Redesigning a minibinder for an anti-sigma factor antagonist

A serine stands in the middle of this site, where a loop turns into a helix, offering both its backbone and its hydroxyl beside a largely hydrophobic surface. It belongs to the target, an anti-sigma factor antagonist from a Phycisphaerae bacterium. The structures and binding effects described here all came from computation, not from experiment.

Target sequence: MAETRSPLTVTNHKDIAVVEFRESKILDELNILQIQQSLNELITSRDRCKILLDFANVEHLTSAALGMLINVNNSIRSQNGQLRLASIRPQLLEVFTITKLNKLFRILPTREEALASFE

Starting binder, 72 residues: SDEDVDRFLRALDRMSEDQLQDALGRAFNAVRRLVAAGRLAAPTITGTGPEEFLRAEFEIAGPTFQDIIDSD

Folding the sequences together gives this model.
């Protein structure tokens, strides 16, 4: 049942964890904390993790969600892991660009391109 | 102010990836902390233009953004 665990759907593509978001709106701090915790568990369960965040289902974000993503990026970098963001909708992508988050994150247009970009 | 936003963006353009991780982390997590404390509503990315989004961020956590400009 959705009450139990994860705001994320995680599938494996080889050694890559493909993460999808259950909710289309990532707005409030409780939801953001639950996502961050689930991602941290995923990250710590793997050595030199490869994480793909597929934003295809995500329609809305807040600035607080961006802070969470930056924290997750730091956790992945600290273990020499790799992070890719995929399928970010155009309106959301504009904010990544103006804030220079597109220089911090590796953002790909599609899940397939993101999968191909892992080293 | 719009001048401060422009200065912040120019500072970011000169940063390495490591510097961006630190600076953007400080900026956005300052906003996140204030929102979590129940003081302010977090700006929503959709429904505002990207410039309006940045102005709202500066109104919430301007001192932190200024520190980033000054420390570069």
């Amino acid at each position: 049942m959705a009450e139990t665990r994860s705001p994320l759907t995680v599938t494996n593509h080889k050694d890559i964890a493909v993460v999808e978001f259950r909710e289309s709106k990532i707005l409030d701090e409780l939801n953001i904390l639950q996502i961050q915790q689930s991602l941290n568990e995923l990250i710590t369960s793997r050595d030199r993790c490869k994480i793909l965040l597929d934003f295809a289902n995500v329609e809305h974000l807040t600035s607080a969600a961006l802070g969470m993503l930056i924290n997750v990026n730091n956790s992945i970098r600290s273990q020499n892991g790799q992070l890719r963001l995929a399928s970010i909708r155009p309106q959301l992508l504009e904010v990544f660009t103006i804030t220079k988050l597109n220089k911090l994150f590796r953002i790909l247009p599609t899940r397939e391109e993101a999968l191909a970009s892992f080293e | 102010s719009d001048e401060d936003v422009d200065r912040f963006l120019r500072a970011l353009d000169r940063m390495s990836e490591d510097q961006l991780q630190d600076a953007l982390g400080r900026a956005f997590n300052a906003v996140r902390r204030l929102v979590a404390a129940g003081r302010l509503a977090a700006p929503t990315i959709t429904g505002t233009g990207p410039e309006e989004f940045l102005r709202a961020e500066f109104e919430i956590a301007g001192p932190t953004f200024q520190d980033i400009i000054d420390s570069d």

The starting binder laid three helices and a loop against the target. Its second helix carried Phe28, which rested on the target's Leu66 and Thr99, along with the polar Gln21, Asn29 and Arg32. The binder loop made backbone hydrogen bonds to the target's Leu61 and to that serine, Ser63, while the first and third helices both touched the target's Ile98. Each trial was compared with the parent, meaning the best design up to that point.

The first trial was Gly25Pro, and with it the binder was predicted to hold the target more loosely. The glycine, in the second helix, had only grazed the target's Ile70, whereas proline packed against both Ile70 and Leu104. However, the binder's Asp18 lost its salt bridge to the target's Arg77, and Gln21 lost its hydrogen bonds to the target's Asn73 and Ile70 backbone. Proline lacks the amide hydrogen a helix needs, so it probably disturbed the preceding turns. The swap was dropped.

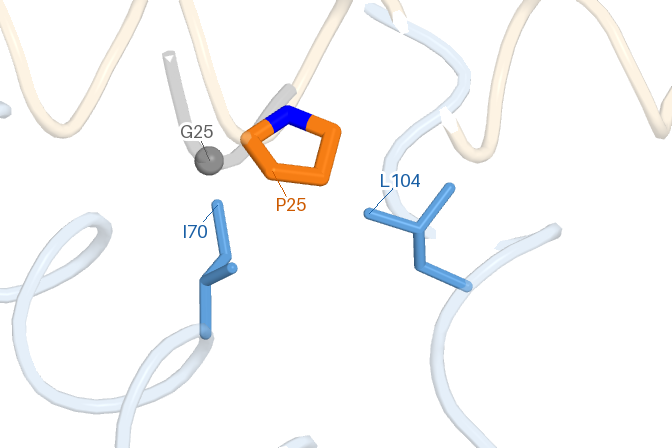
Gly25Pro beside the target's Ile70 and Leu104, with the old side chain gray, the new one orange and target residues blue. Dashes in these pictures mark polar contacts in a single prediction; only those that persist from model to model count as bonds in the text.

Ala42Thr, in the binder loop, left the modelled complex about as stable as before. Alanine had packed against the target's Thr62, and threonine only brushed it. The branched, polar side chain seemed to be tolerated without adding anything, so the parent stood.

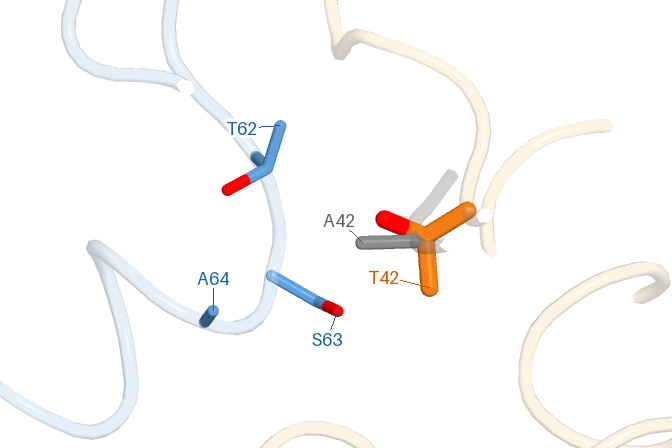
Ala42Thr with the target's Thr62, Ser63 and Ala64.

The Asp72Gln variant was predicted to bind better and became the parent. This is the binder's C-terminal residue, and neither side chain made a lasting contact with the target. The swap removed a negative charge from an acidic tail, but the contacts do not explain the gain.

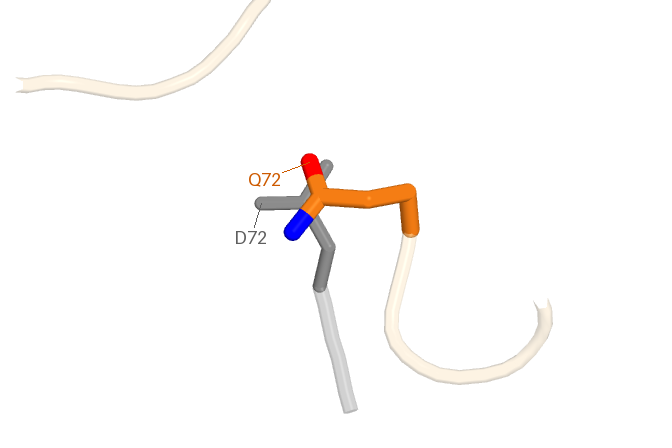
Asp72Gln, with no target residue near enough to draw.

With Thr46Ser in the loop, the binder was expected to hold the target much as before. Serine kept threonine's hydrogen bond and packing with the target's His60 but no longer packed on Leu92. The missing methyl group apparently mattered little in this setting, and threonine stayed.

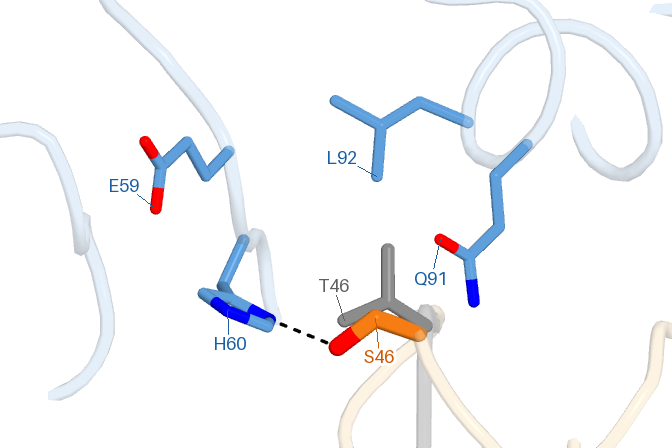
Thr46Ser among the target's Glu59, His60, Gln91 and Leu92.

Ala36Arg greatly destabilized the predicted complex and was discarded. The alanine, in the second helix, had packed against the target's Glu29. An arginine there might seem a natural partner for the acid, but the variant could not be placed reliably on the target. Perhaps the long side chain lacked room, or competed with the binder's Arg32, which already paired with that glutamate.

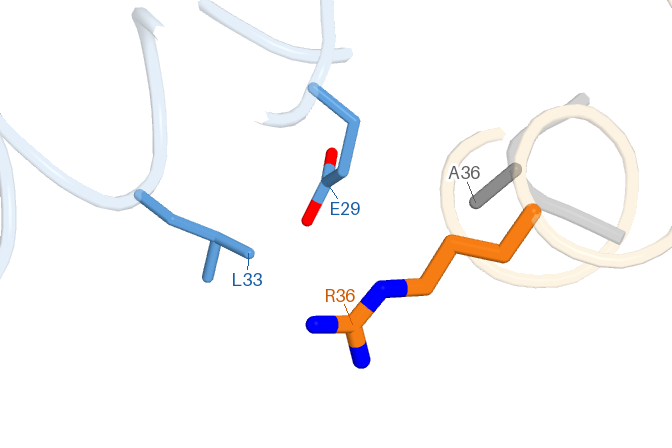
Ala36Arg laid onto the earlier design's pose, near the target's Glu29 and Leu33.

The variant combining Leu9Trp, Asp18Gln, Gln21Met and Phe28Ile was predicted to bind far worse and was set aside. In the parent, Leu9 had touched the target's Ile98, Asp18 had paired with Arg77, Gln21 had hydrogen-bonded to Asn73 and the Ile70 backbone, and Phe28 had covered Ser63, Leu66 and Ile70. The variant gave no trustworthy arrangement to inspect. Losing a charge, an amide and an aromatic ring together could well be costly, but no one swap can be blamed.

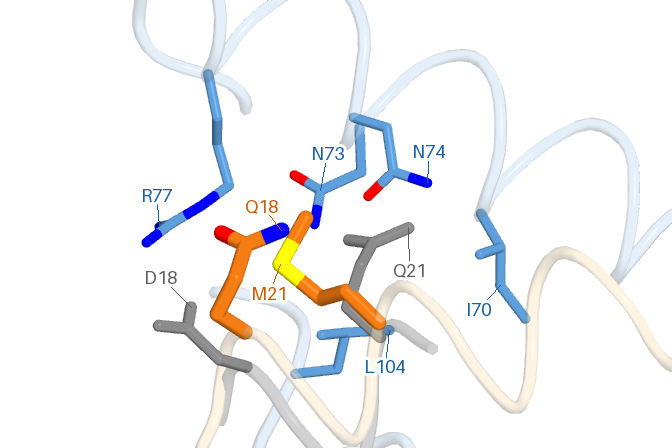
Gln21Met and Asp18Gln facing the target's Ile70, Asn73, Asn74, Arg77 and Leu104.

With Leu9Tyr, Gln21Ser, Leu24Ser and Arg32Lys together, the computed binding was far weaker, and the parent was retained. Again the binder found no dependable position. Serine is probably too short to reproduce Gln21's hydrogen bonds or Leu24's packing on the target's Leu101. Lysine keeps the charge of Arg32 but lacks the guanidinium group that had reached both Glu29 and Gln36 of the target. These possibilities, and any effect of the tyrosine, could not be separated.

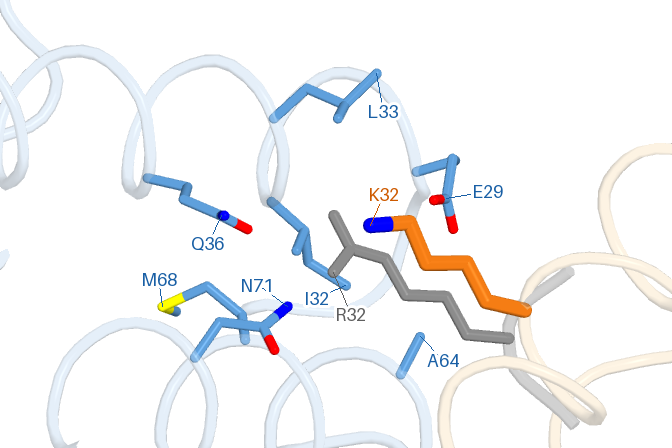
Arg32Lys with target residues including Glu29, Gln36, Ala64 and Met68.

Phe28Tyr, Val31Trp, Arg32Leu and Ile45Thr together severely destabilized the modelled complex and were rejected. With the binder's placement uncertain, only the old contacts offered clues. The set put a hydroxyl on the ring over the target's Leu66, added bulk beside Ser63 and removed the charge facing Glu29. It also introduced a polar group where the binder's Ile45 had nestled among the target's Leu61, Leu66, Leu92 and Val95.

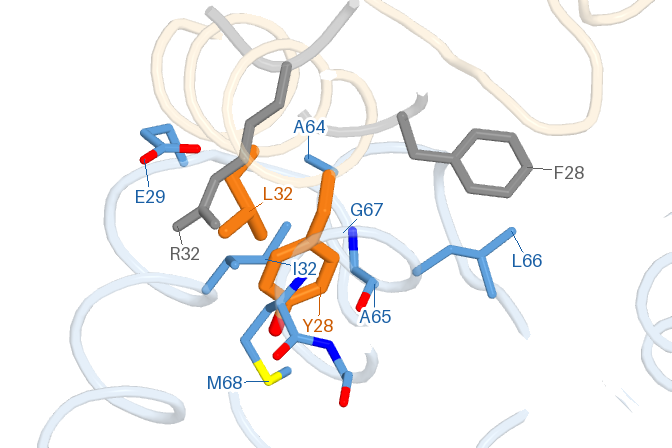
Arg32Leu and Phe28Tyr laid onto the earlier design's pose, near the target's Glu29, Ala64, Leu66 and Met68.

The Glu17Phe variant was predicted to bind much worse and was dropped. The glutamate, early in the second helix, had lain loosely near the target's Arg77, Lys103 and Leu104, and phenylalanine packed on Leu104. The binder's Gln21 gained a hydrogen bond to the target's Asn74 but lost the one to the Ile70 backbone, while Asn29 let go of the target's Gly67. The ring may have nudged the helix out of place, and it also removed an acid from a basic neighborhood.

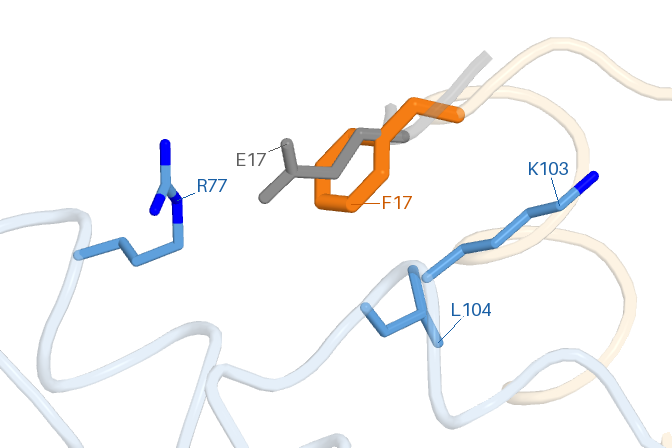
Glu17Phe near the target's Arg77, Lys103 and Leu104.

With Ala41Pro, predicted binding stayed about where it was. Neither residue at this loop position engaged the target consistently. The loop seemed to accept proline's restricted backbone without profiting from it, and alanine remained.

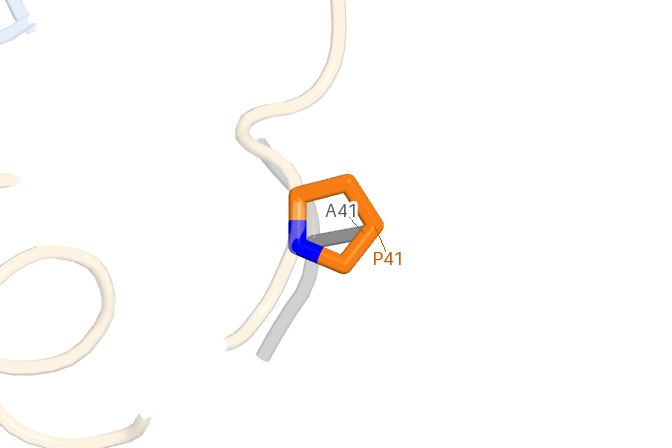
Ala41Pro, with no target residue within drawing distance.

Leu9Lys, in the first helix, left the computed complex essentially unchanged in stability and was not carried forward. Lysine packed on the target's Ile98 as leucine had, although the binder's Leu54 lost its contact with the target's Thr99. The aliphatic stem of lysine presumably served for this edge contact, leaving the charge in solvent.

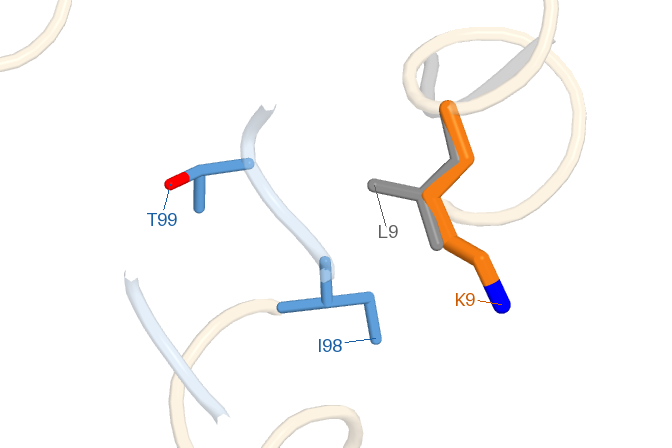
Leu9Lys beside the target's Ile98 and Thr99.

The Phe53Trp variant was expected to bind better and took over as parent. From the third helix, tryptophan packed on the same target residues as phenylalanine: Ser63, Leu66 and Val95. Elsewhere, the binder's Asp13 gained a backbone hydrogen bond with the target's Lys103, and Leu54 came off the target's Thr99. The larger ring probably filled the space more completely, though the contacts alone do not establish that.

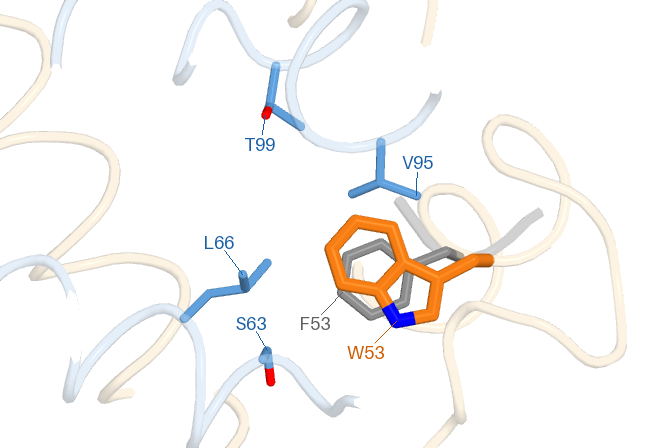
Phe53Trp against the target's Ser63, Leu66, Val95 and Thr99.

With Ala42Ser, the binder was predicted to hold the target far more loosely, so the swap was discarded. Alanine's packing on the target's Thr62 gave way to glancing contact with Thr62 and Ser63. Threonine had also weakened that packing and brought a hydroxyl, yet was neutral in an earlier parent, so neither feature accounts for so large a loss.

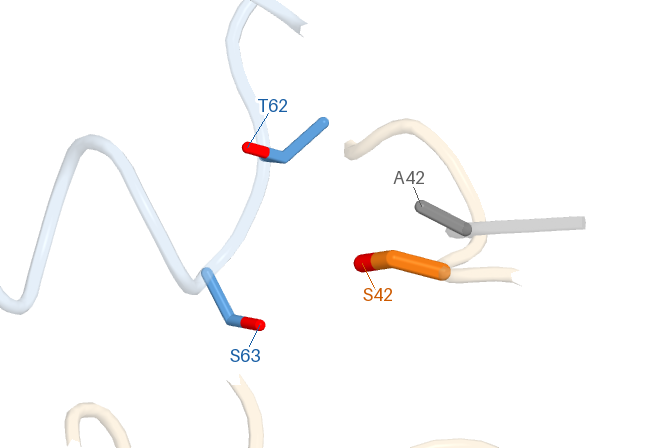
Ala42Ser next to the target's Thr62 and Ser63.

Pro43Ala, Thr44Phe, Ile45Thr and Trp53Phe together strongly destabilized the predicted complex, and none was kept. Ala43 lost proline's light touch on the target, and Phe44, like the threonine before it, only skimmed the surface. Thr45 lost isoleucine's backbone hydrogen bond to the target's Leu61 and left the hydrophobic pocket for the target's Leu27 and His60. The binder's Thr46 also lost its hydrogen bond to that histidine. The loop appeared to have slipped, although the set also undid the favorable tryptophan, so the cause may have been shared.

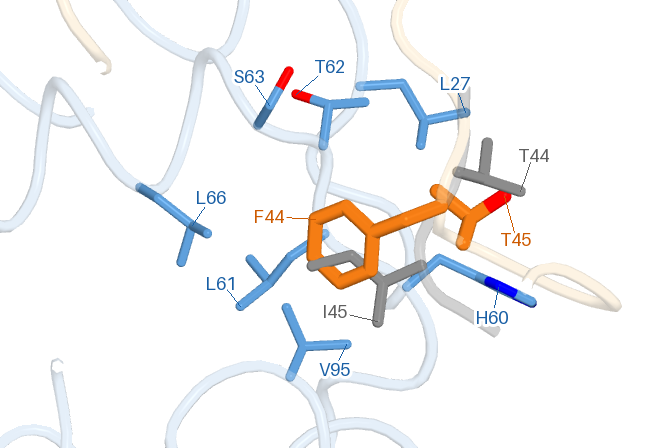
Ile45Thr and Thr44Phe with target residues including Leu27, His60, Leu61 and Thr62.

The Val31Tyr variant was computed to bind far worse and was rejected. Valine, in the second helix, had scarcely reached the target's Ser63, and tyrosine packed against it. At the target's Lys100, the binder's Leu12 gained packing while Asp13 lost it. Those small shifts hardly explain the loss, but the ring may have crowded the space around the serine, as the tryptophan tried earlier might also have done.

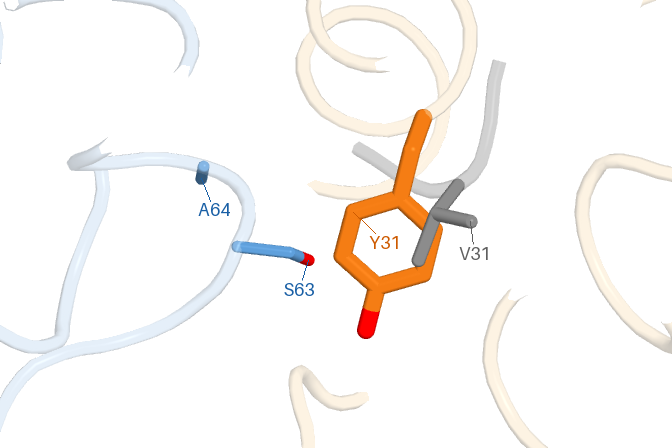
Val31Tyr beside the target's Ser63 and Ala64.

With Phe28Tyr alone, the modelled binding was much weaker, and phenylalanine stayed. Tyrosine still packed on the target's Ser63, Leu66 and Ile70 but lost Gly67, and the binder's Leu12 replaced Leu20 against the target's Lys100. The swap adds only a hydroxyl, so the likely cost was fitting a polar group into a snug, mostly nonpolar spot.

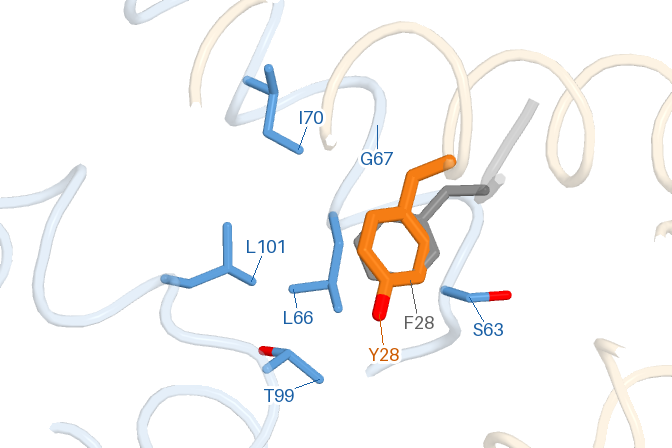
Phe28Tyr among the target's Ser63, Leu66, Gly67, Ile70, Thr99 and Leu101.

Ala42Gly, Ile45Leu, Thr46Val and Glu57Asn together stabilized the predicted complex, and this variant became the parent. Gly42 only brushed the target's Thr62, but Leu45 picked up that residue while keeping isoleucine's pocket and its backbone bond to Leu61. Val46 gave up hydrogen bonds to the target's His60 and Glu59 backbone, and added Gln91 to its packing on His60 and Leu92. Asn57, in the third helix, kept glutamate's hydrogen bond to the target's Ser63.

That serine also gained a backbone hydrogen bond from the binder's Pro43 and a hydrogen bond from Trp53, which now reached the target's Thr99 too. Against this, the binder's Asp13 lost its backbone bond with the target's Lys103, and Phe28 lost the target's Ile70. The loop seemed better seated, but the credit belongs to the set as a whole.

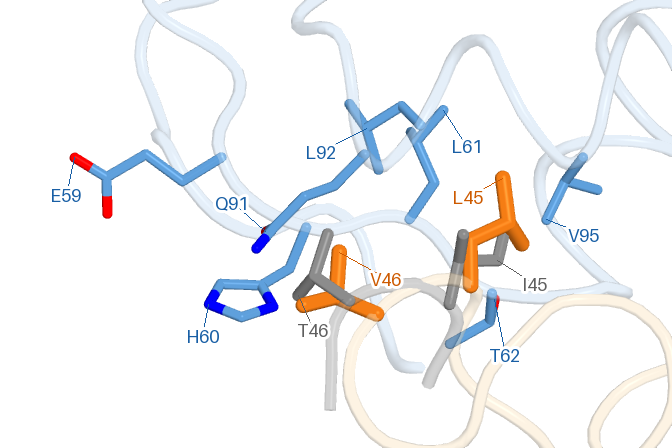
Ile45Leu and Thr46Val with target residues including His60, Leu61, Thr62, Gln91, Leu92 and Val95.

The Arg32Leu variant was predicted to bind far worse and was dropped. Leucine kept the packing on the target's Ala64 but lost the salt bridge to Glu29 and the hydrogen bond to Gln36. Along the same binder helix, Glu17, Asn29 and Ala36 lost contacts with the target's Leu104, Gly67 backbone and Glu29, respectively. Arginine thus appeared to anchor the helix through polar interactions that leucine cannot make.

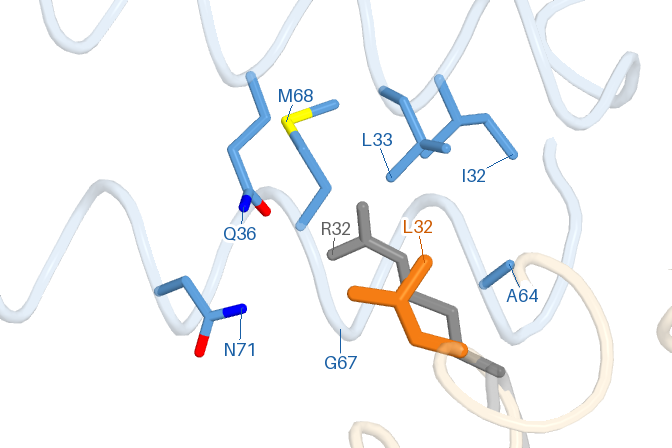
Arg32Leu with target residues including Gln36, Ala64, Gly67 and Met68.

With Leu9Phe, Asp18Gln, Gly25Asn and Pro43Val, the binder was expected to hold the target far more weakly, and the parent stood. No credible binding arrangement emerged. The set removed the charge paired with the target's Arg77, added bulk near Ile98 and Ile70, and replaced the proline whose backbone bonded to Ser63. Any of these might have contributed.

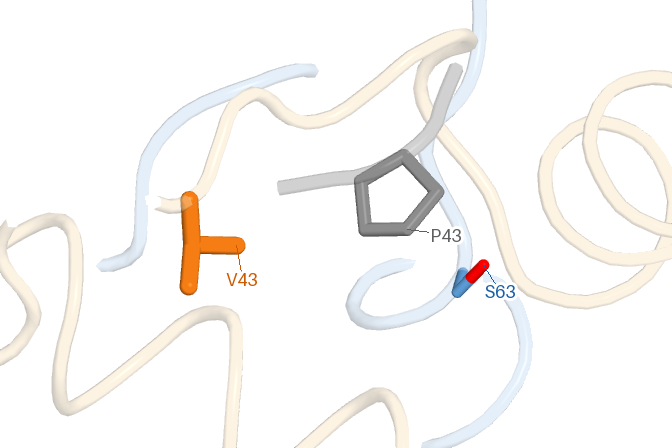
Pro43Val laid onto the earlier design's pose, beside the target's Ser63.

The best design overall therefore carried Asp72Gln, Phe53Trp, Ala42Gly, Ile45Leu, Thr46Val and Glu57Asn. It was predicted to bind far better than the starting binder, with a confidently modelled interface.

Final binder: SDEDVDRFLRALDRMSEDQLQDALGRAFNAVRRLVAAGRLAGPTLVGTGPEEWLRANFEIAGPTFQDIIDSQ

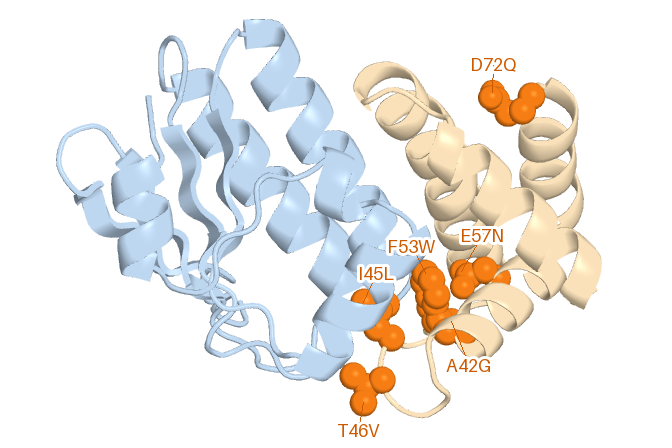
The whole final complex, with the target pale blue, the binder pale orange and side chains that differ from the start as orange spheres.

For this target, the predictions favor a hydrophobic center built from binder positions 28, 45 and 53. That means phenylalanine over the target's Leu66, an aliphatic residue such as leucine among Leu61, Leu92 and Val95, and tryptophan beside Ser63 and Val95. They favor a binder loop that bonds to the target's Leu61 and Ser63 backbone, with further hydrogen bonds to the serine from binder positions 53 and 57. Position 46 did not appear to need a hydroxyl.

Along the binder's second helix, the models favor Arg32 facing the target's Glu29 and Gln36. The best design also retained Asn29 toward the target's Gly67 and Asn71, Gln21 toward Ile70 and Asn73, and Asp18 toward Arg77, though none of these was tested alone. On the binder, the predictions argue against proline at 25, phenylalanine at 17, tyrosine at 28 or 31, leucine at 32, arginine at 36 and, for unclear reasons, serine at 42. Extra packing was no bargain in these models when it came with the loss of that helix's polar contacts.